# Substitutions in an antibody Fv against an archaeal DUF35 protein

Target, a DUF35 domain-containing protein from Archaea: MSGLPVIKSRKLEITYNIPISKTVRFWEGLKEGKILATRCRNCGKLHFPPAADCSQCYSSDMEWVELSGEGRLVTYTHVIVRPKSFQEEQPYTVGIAELKEGVKVLAWLTDVKRKDIKIGMELKMVPKQLPDGRIAYVFKPLTTRE

Starting antibody Fv: VH: EVQLVESGGGLVQPKGSLKLSCAASGFTFSDDIMNWVRQAPGKGLEWVARIMDKESKYVTYYADSVKDRFTISRDDSQSMLYLQMNNLKTEDTAMYYCVRLEEFYWGQGTSVTVSS VL: DIQMTQSPASLSASVGETVTITCRASGNIKKSLAWFQQKQGKSPQLLVYNANNLADGVPSRFSGSGSGTQYSLKINSLQPEDFGSYYCQHMTAESMTFGGGTKLEIK

Structure prediction before any mutation:
Amino acid sequence: MSGLPVIKSRKLEITYNIPISKTVRFWEGLKEGKILATRCRNCGKLHFPPAADCSQCYSSDMEWVELSGEGRLVTYTHVIVRPKSFQEEQPYTVGIAELKEGVKVLAWLTDVKRKDIKIGMELKMVPKQLPDGRIAYVFKPLTTRE
Amino acid sequence: EVQLVESGGGLVQPKGSLKLSCAASGFTFSDDIMNWVRQAPGKGLEWVARIMDKESKYVTYYADSVKDRFTISRDDSQSMLYLQMNNLKTEDTAMYYCVRLEEFYWGQGTSVTVSS
Amino acid sequence: DIQMTQSPASLSASVGETVTITCRASGNIKKSLAWFQQKQGKSPQLLVYNANNLADGVPSRFSGSGSGTQYSLKINSLQPEDFGSYYCQHMTAESMTFGGGTKLEIK
């Protein structure tokens, strides 16, 4: 393994605690159906989750950019224990995908049967409104229409 | 200890070609954005090209003065940065520096002279 | 394209003096500006990044300031090892641009 994070199959609850005062634009973008990241105007480095400062050159001159949301599954794990907030969906799968833009993203993998999941499968990152009204993002298998 | 060592410079005739190399050590090369910067004798600094890191998909950028003649590339498995210079002109005569964008670490340079 | 105009091109000063070098950008560069020192026969070395942050190991007699289109490098209490050439630099995701340089000579 190339050092990617591994999530064990015990109960896993993922709560994204992103400071709203510095990332309001990201959440507004999700409500608009957009996945937003920040890119350093100084060196070009892309950041997801969005960052106020560049990790490469330390500049605070960051611009918002929209991601395609398209990528490939790098690794995954199945969550065996049923979370209360997902009583209708079991078992749950959490995955890491590498987007076309190069960033790696952790999110739930949905709309795919366990037997059909494989490393390298094409995914799309999409906003999802949760039953309690909160907004999040998930992975779905990529459906190409050309 | 971060080290950048350029090589491959020399004397070449106009319209000729030359390939510069930069050997990197002391850091994780694939995580870094790399540049070439040159300095003509007695003149100031001029940026030549940039190649982004692995996560940024190795996107490249060039100064207008060298676009379509120079190609920046890298081999992360060997920690090497390259500059392929084609159709050389006398105005390409300079000291060429390999530059790591993080902390702006510069190599010692390799000299290129384009003369008939 | 942002152009960087650096002044003066040449400067003579005595040890112990305070000198200031300026760099003007053709448009707002939002503190995306670095300063480099190049001693005779050597490669450049970073002094200041993001307009006012001192690089590791740089003496505190160096300081950077400025915003918008106007930036300065100040050297307090000039030392013999400070003479050489100085360059300002702005960069974007797609390019770098250097000022024309300032040669600092000891009287």

All structures and outcomes here are computed predictions, untested by experiment. Binder residues are labelled HC (heavy chain) or LC (light chain), and unlabelled residues belong to the target. Numbering is sequential along each chain, with no antibody scheme applied.

The site spans target loops and strands around R41–L46, S55–D61 and E98–K104. At the start, CDR-H2 forms salt bridges with K45 and E98, CDR-H1 and CDR-H3 meet C43, Q56 and Y58, and the light chain lies against R41, N42 and the Y58 loop.

## HC K54R

HC K54, in CDR-H2, has no lasting contact with the target. After the substitution, the predicted interface is about as stable as before. Arginine finds no steady partner either and keeps the same charge, which may explain the tie. The starting design remains the running best.

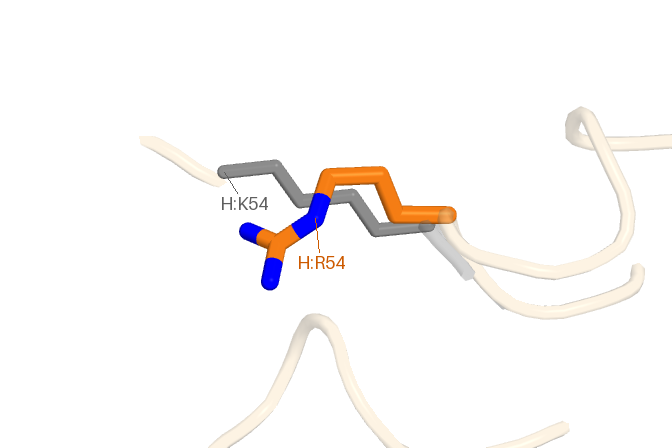
HC K54R, with the old side chain gray and the new one orange; target residues, blue in close-ups, are too distant to appear here. These views use one predicted model apiece and draw its polar contacts as dashes; the discussion ignores those that don't recur across predictions.

## HC M52L, K54R, E55D and L101I

HC M52 rests on G44, HC K54 is unengaged, and HC L101 sits against C43. HC E55 forms a salt bridge with K45 and touches G102. The predicted effect is a tighter hold, and this variant becomes the running best.

HC L52 stays on G44, HC R54 grazes G102, and HC I101 shifts to Q56. HC D55 gives up the salt bridge to lie against V103, with a hydrogen bond between their backbones. HC D31 and HC I33 gain contacts with K45, HC I33 adds a backbone bond to Q56, and LC K30 leaves D61. The shorter acid may let CDR-H2 settle against the target strand, though no single substitution can be credited.

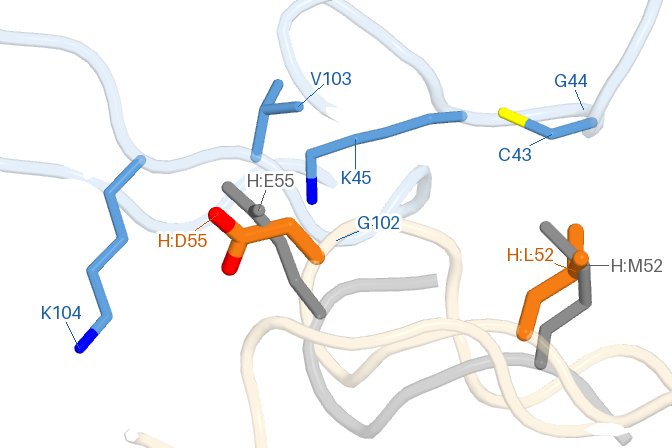
HC E55D and M52L beside target C43–K45 and G102–K104.

## HC D53V

HC D53 lies against K45 and forms a salt bridge with it. Given valine here, expected binding is greatly diminished, and the substitution is dropped. The variant cannot be placed reliably on the target. Valine cannot pair with lysine's charge, so the salt bridge is probably an anchor.

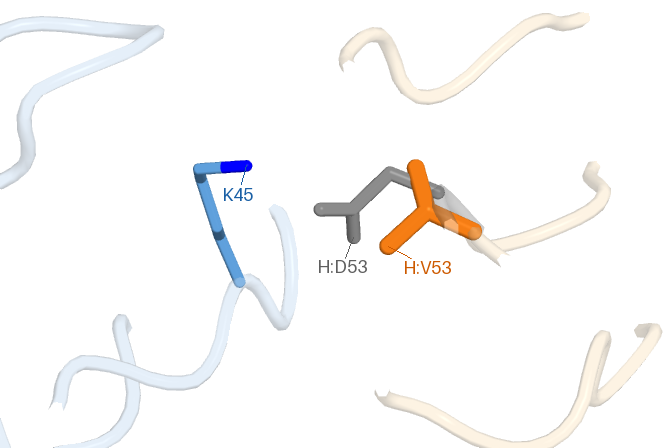
HC D53V near target K45, with the variant overlaid on the earlier pose.

## HC I101L

HC I101, in CDR-H3, rests on Q56, and this substitution restores the original leucine. The variant is predicted to bind about the same, so isoleucine stays. Leucine reaches C43, Q56 and C57, while LC A93 gains a backbone hydrogen bond with N42. Either aliphatic isomer seems to fit, and extra contacts need not mean a better design.

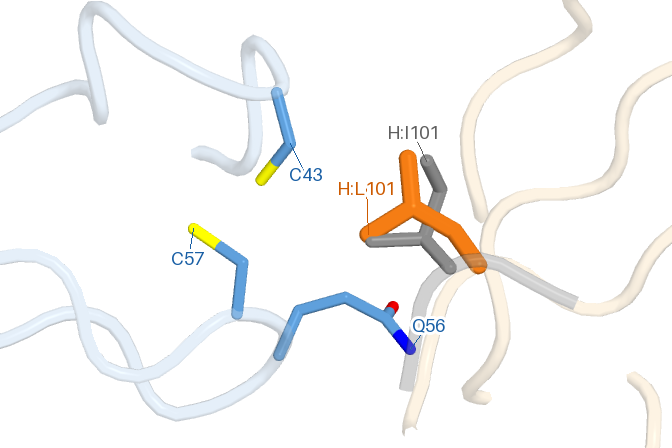
HC I101L among target C43, Q56 and C57.

## HC I33V, D55G, S56M and I101F

HC I33 touches C43, K45 and Q56, and HC I101 also meets Q56. HC D55 and HC S56 hydrogen-bond to the backbones of V103 and L46, respectively. The computed effect on binding is strongly unfavorable, and the running best stands.

No dependable binding geometry emerges. Reduced packing from valine, a floppier loop from glycine, the lost serine hydroxyl or the bulky phenyl ring could each contribute.

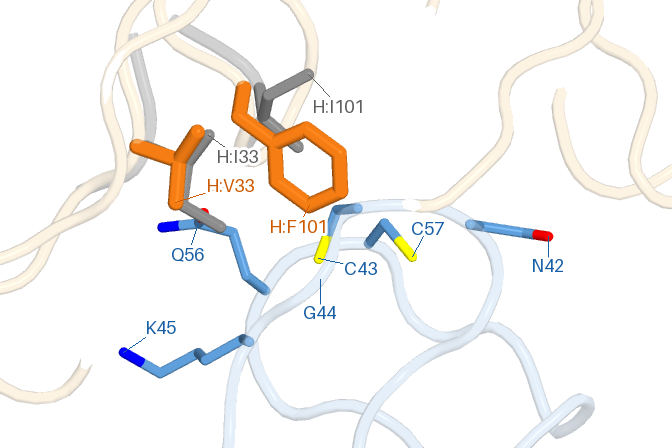
HC I33V and I101F overlaid on the earlier pose, near target N42–K45, Q56 and C57.

## HC R50A

HC R50, in CDR-H2, only brushes N42 and C43. With alanine, the modelled interface is far less stable, so arginine is kept. The variant's placement is uncertain, and such light contacts do not explain the loss. Arginine may help support the surrounding binder loops.

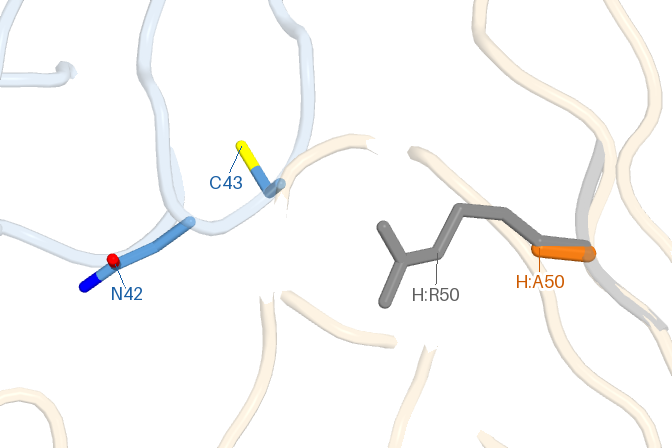
HC R50A overlaid on the earlier pose, near target N42 and C43.

## HC E102R

HC E102, in CDR-H3, hydrogen-bonds to Y58. Reversing its charge tightens the predicted hold, giving a new running best.

HC R102 bonds to the backbone of target S55 and lies against Q56, while HC D31 loses its backbone bond to K45. Arginine's long reach and hydrogen-bond donors plausibly suit the exposed backbone of this target loop.

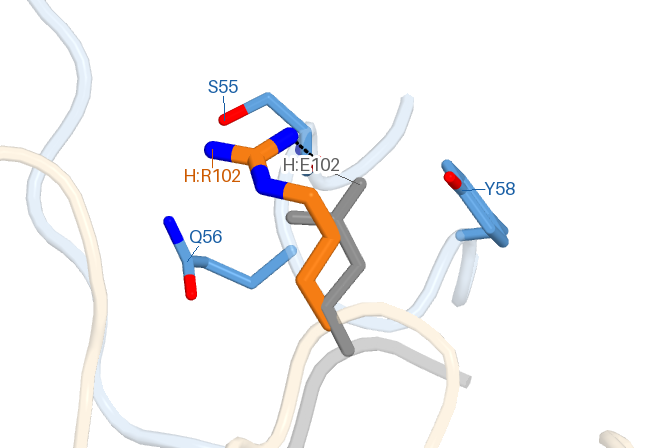
HC E102R with target S55, Q56 and Y58.

## HC K57G

HC K57, in CDR-H2, leans on K100 and E101. With that side chain removed, expected binding improves, and the substitution is carried forward.

HC G57 makes a backbone-to-backbone hydrogen bond with E101, and HC D53 gains packing against K45. Glycine probably lets the loop approach more closely. Removing a positive charge beside K100 may also help.

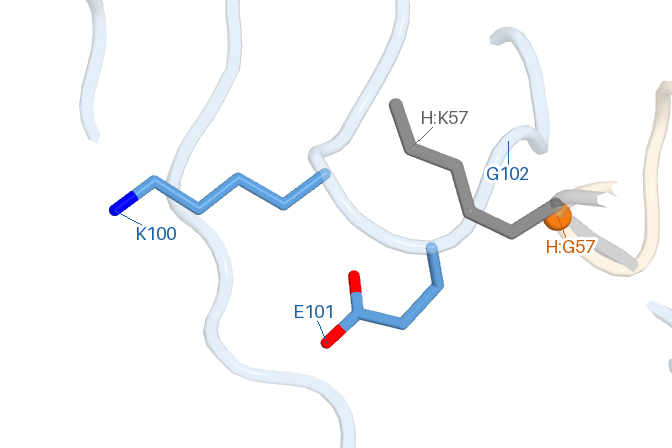
HC K57G beside target K100, E101 and G102.

## HC Y58G

HC Y58 makes no persistent contact with the target. The glycine variant is predicted to bind much as before and is not adopted. Glycine makes no contact either, suggesting that the ring contributes little to this interface.

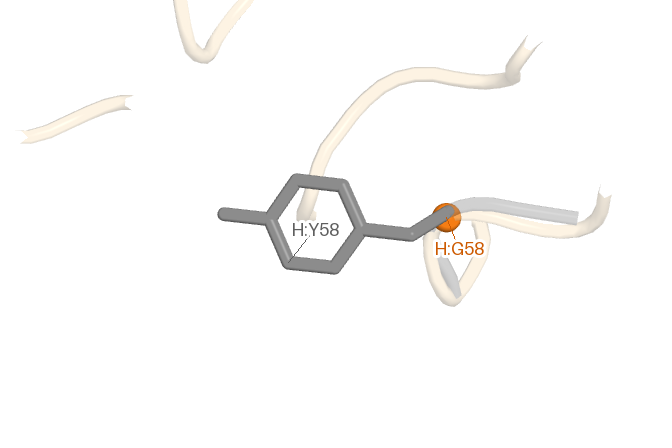
HC Y58G, with no target residue near enough to draw.

## HC D31Y, R50K, L52Y and D53G

In the running best, the HC D31 backbone bonds to Q56, and HC R50 bonds to the C43 backbone. HC L52 covers G44, and HC D53 pairs with K45. The predicted effect on binding is highly unfavorable, and nothing is kept.

The variant has no trustworthy placement. Losing the acid at HC 53 is a likely cause, as with HC D53V, although the other substitutions may add to the damage.

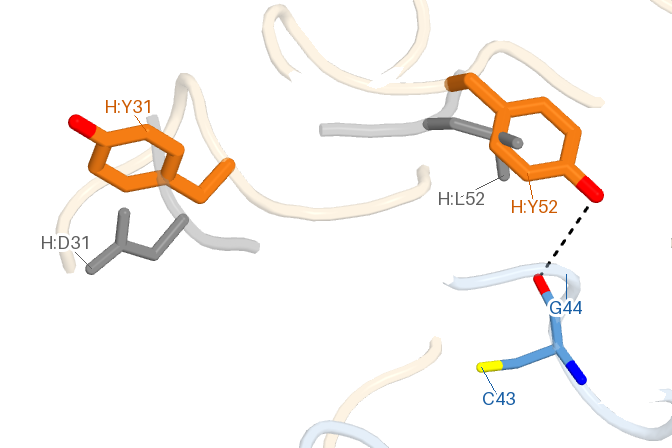
HC L52Y and D31Y, shown with target C43 and G44.

## HC R54K, S56N, I101L and R102K

HC R54 sits near the similarly charged K104, and HC I101 touches Q56. HC S56 and HC R102 bond to the backbones of target L46 and S55, respectively. After these substitutions, the predicted interface is much less stable, leaving the running best unchanged.

HC K54 skims E98 and G102, HC N56 keeps the L46 bond while touching K45 and L46, and HC L101 meets C43 and Q56. HC K102 rests on Q56 without bonding to target S55, and HC G57 loses its bond to E101. Since the exchanges at HC 54 and HC 101 are roughly neutral alone, suspicion falls on the other two and the missing backbone bonds.

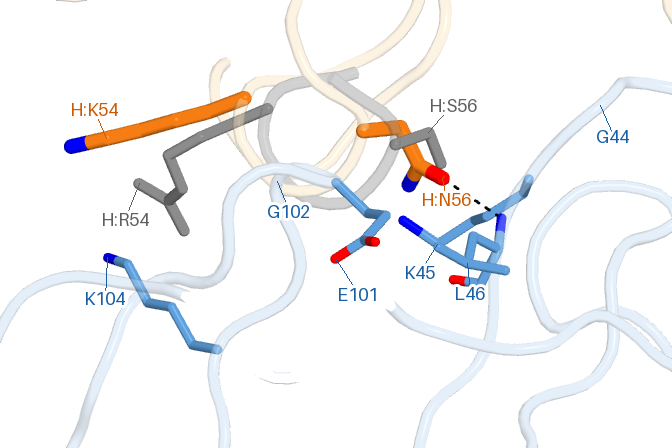
HC S56N and R54K with target G44–L46, E101, G102 and K104.

## HC I33E, S56Y, R102H and E103V

HC I33 nestles against C43, K45 and Q56, HC S56 and HC R102 bond to target backbone, and HC E103 grazes Q56. The computed hold is far looser, and the variant is discarded.

Its position on the target is unresolved. A charge in the packed HC 33 site, a ring replacing a small serine, or histidine's shorter reach could be responsible.

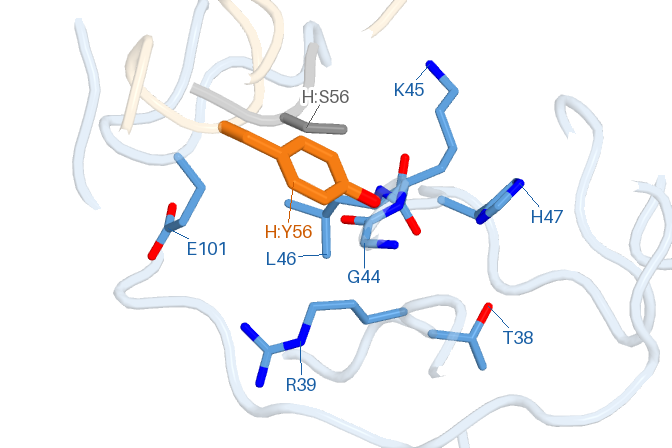
HC S56Y overlaid on the earlier pose, near target residues including G44–H47 and E101.

## HC D32E, D55S and E103N with LC A55G

HC D32 and HC E103 lightly touch Q56, HC D55 pairs with the V103 backbone, and LC A55 has no steady target contact. Given these substitutions, expected binding is improved, and the variant becomes the running best.

HC S55 keeps the V103 bond and adds a hydrogen bond to K45, while HC R54 gains a salt bridge with E98. HC E32 still brushes Q56, HC N103 brushes Y58, and LC G55 stays unengaged. The new CDR-H2 bonds are a plausible explanation, but no variant isolates their cause.

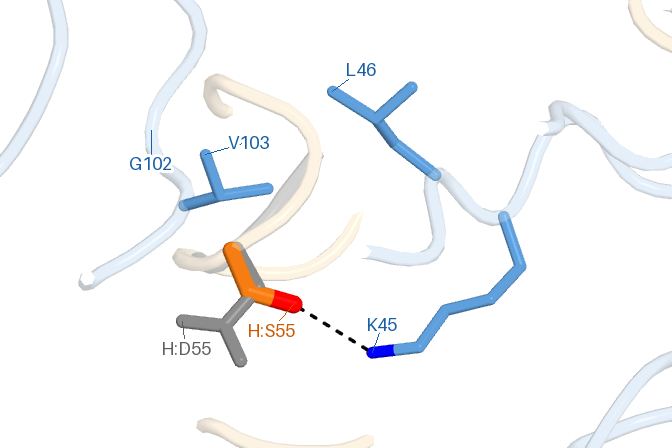
HC D55S with target K45, L46, G102 and V103.

## HC I33W, R54N and I101Y with LC T92G

HC I33 contacts C43, K45 and Q56, HC R54 pairs with E98, and HC I101 rests on Q56. LC T92 skims R41–C43. This variant is predicted to bind far worse and is set aside.

The binder adopts a different pose, with HC W33 on Q90 and P91, HC Y101 at Q87 and Q90, and HC N54 at K128. The large aromatics may not fit the original site around Q56.

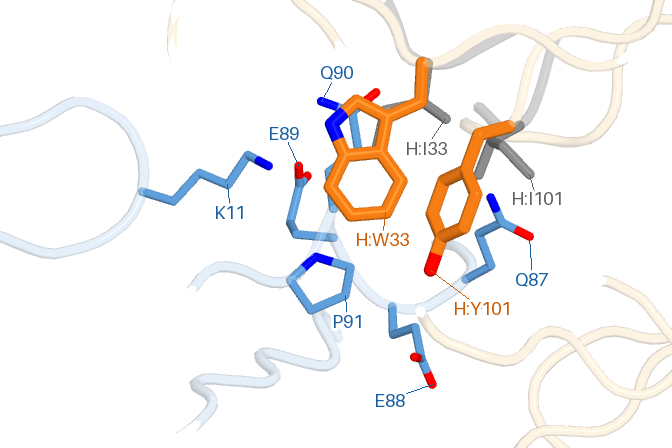
HC I33W and I101Y near target K11 and Q87–P91, with the old binder overlaid on the new pose.

## HC E32H and L52G with LC S32Y and Y49F

HC E32 grazes Q56, HC L52 covers G44, LC S32 hydrogen-bonds to N42, and framework residue LC Y49 lies against Y58. The modelled effect on binding is strongly unfavorable, so the running best is retained.

HC H32 and LC F49 keep their predecessors' contacts. LC Y32 touches N42, S59 and D61 and bonds to S59 and S60. However, HC G52 loses G44, and the backbone bonds to V103 and E101 disappear. The added contacts apparently cannot make up for unseating CDR-H2.

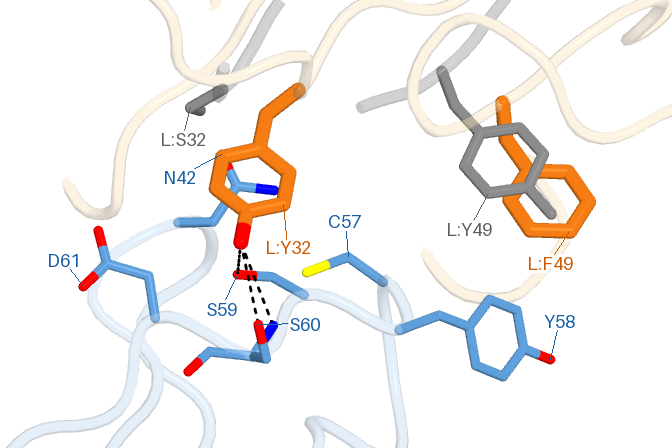
LC S32Y and Y49F with target N42 and C57–D61.

## The final design

The overall best design: VH: EVQLVESGGGLVQPKGSLKLSCAASGFTFSDEIMNWVRQAPGKGLEWVARILDRSSGYVTYYADSVKDRFTISRDDSQSMLYLQMNNLKTEDTAMYYCVRIRNFYWGQGTSVTVSS VL: DIQMTQSPASLSASVGETVTITCRASGNIKKSLAWFQQKQGKSPQLLVYNANNLGDGVPSRFSGSGSGTQYSLKINSLQPEDFGSYYCQHMTAESMTFGGGTKLEIK

It carries HC D32E, M52L, K54R, E55S, K57G, L101I, E102R and E103N, plus LC A55G. It is predicted to bind far better than the starting design, and its interface is modelled with confidence.

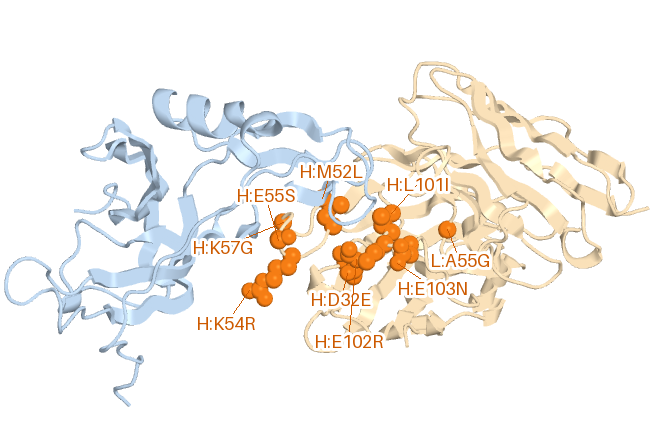
The final complex, with the target pale blue, the binder pale orange and side chains that differ from the start as orange spheres.

## What this target wants from a binder

The predictions favor a CDR-H2 that lies close along the target's backbone. That means glycine at HC 57 for E101 and, less certainly, small polar residues at HC 55 and HC 56 for V103 and L46. They also favor aspartate at HC 53 against K45, arginine at HC 50 beside C43, and arginine at HC 102 reaching the backbone of target S55.

Medium-sized hydrophobic side chains appear to suit HC 33, HC 52 and HC 101, which cover C43–K45 and Q56. The light chain completes the interface, with LC S32 and LC M91 at N42, LC Y49 and LC N50 at Y58, and LC A93 at R41. HC 58 seems dispensable, and HC 54 tolerates lysine or arginine in the starting design.

The predictions argue most directly against removing the HC D53 acid or the HC R50 side chain. Grouped substitutions also caution against bulky aromatics at the hydrophobic positions, a charge at HC 33, and any change that sacrifices hydrogen bonds to the target's backbone, however conservative it looks.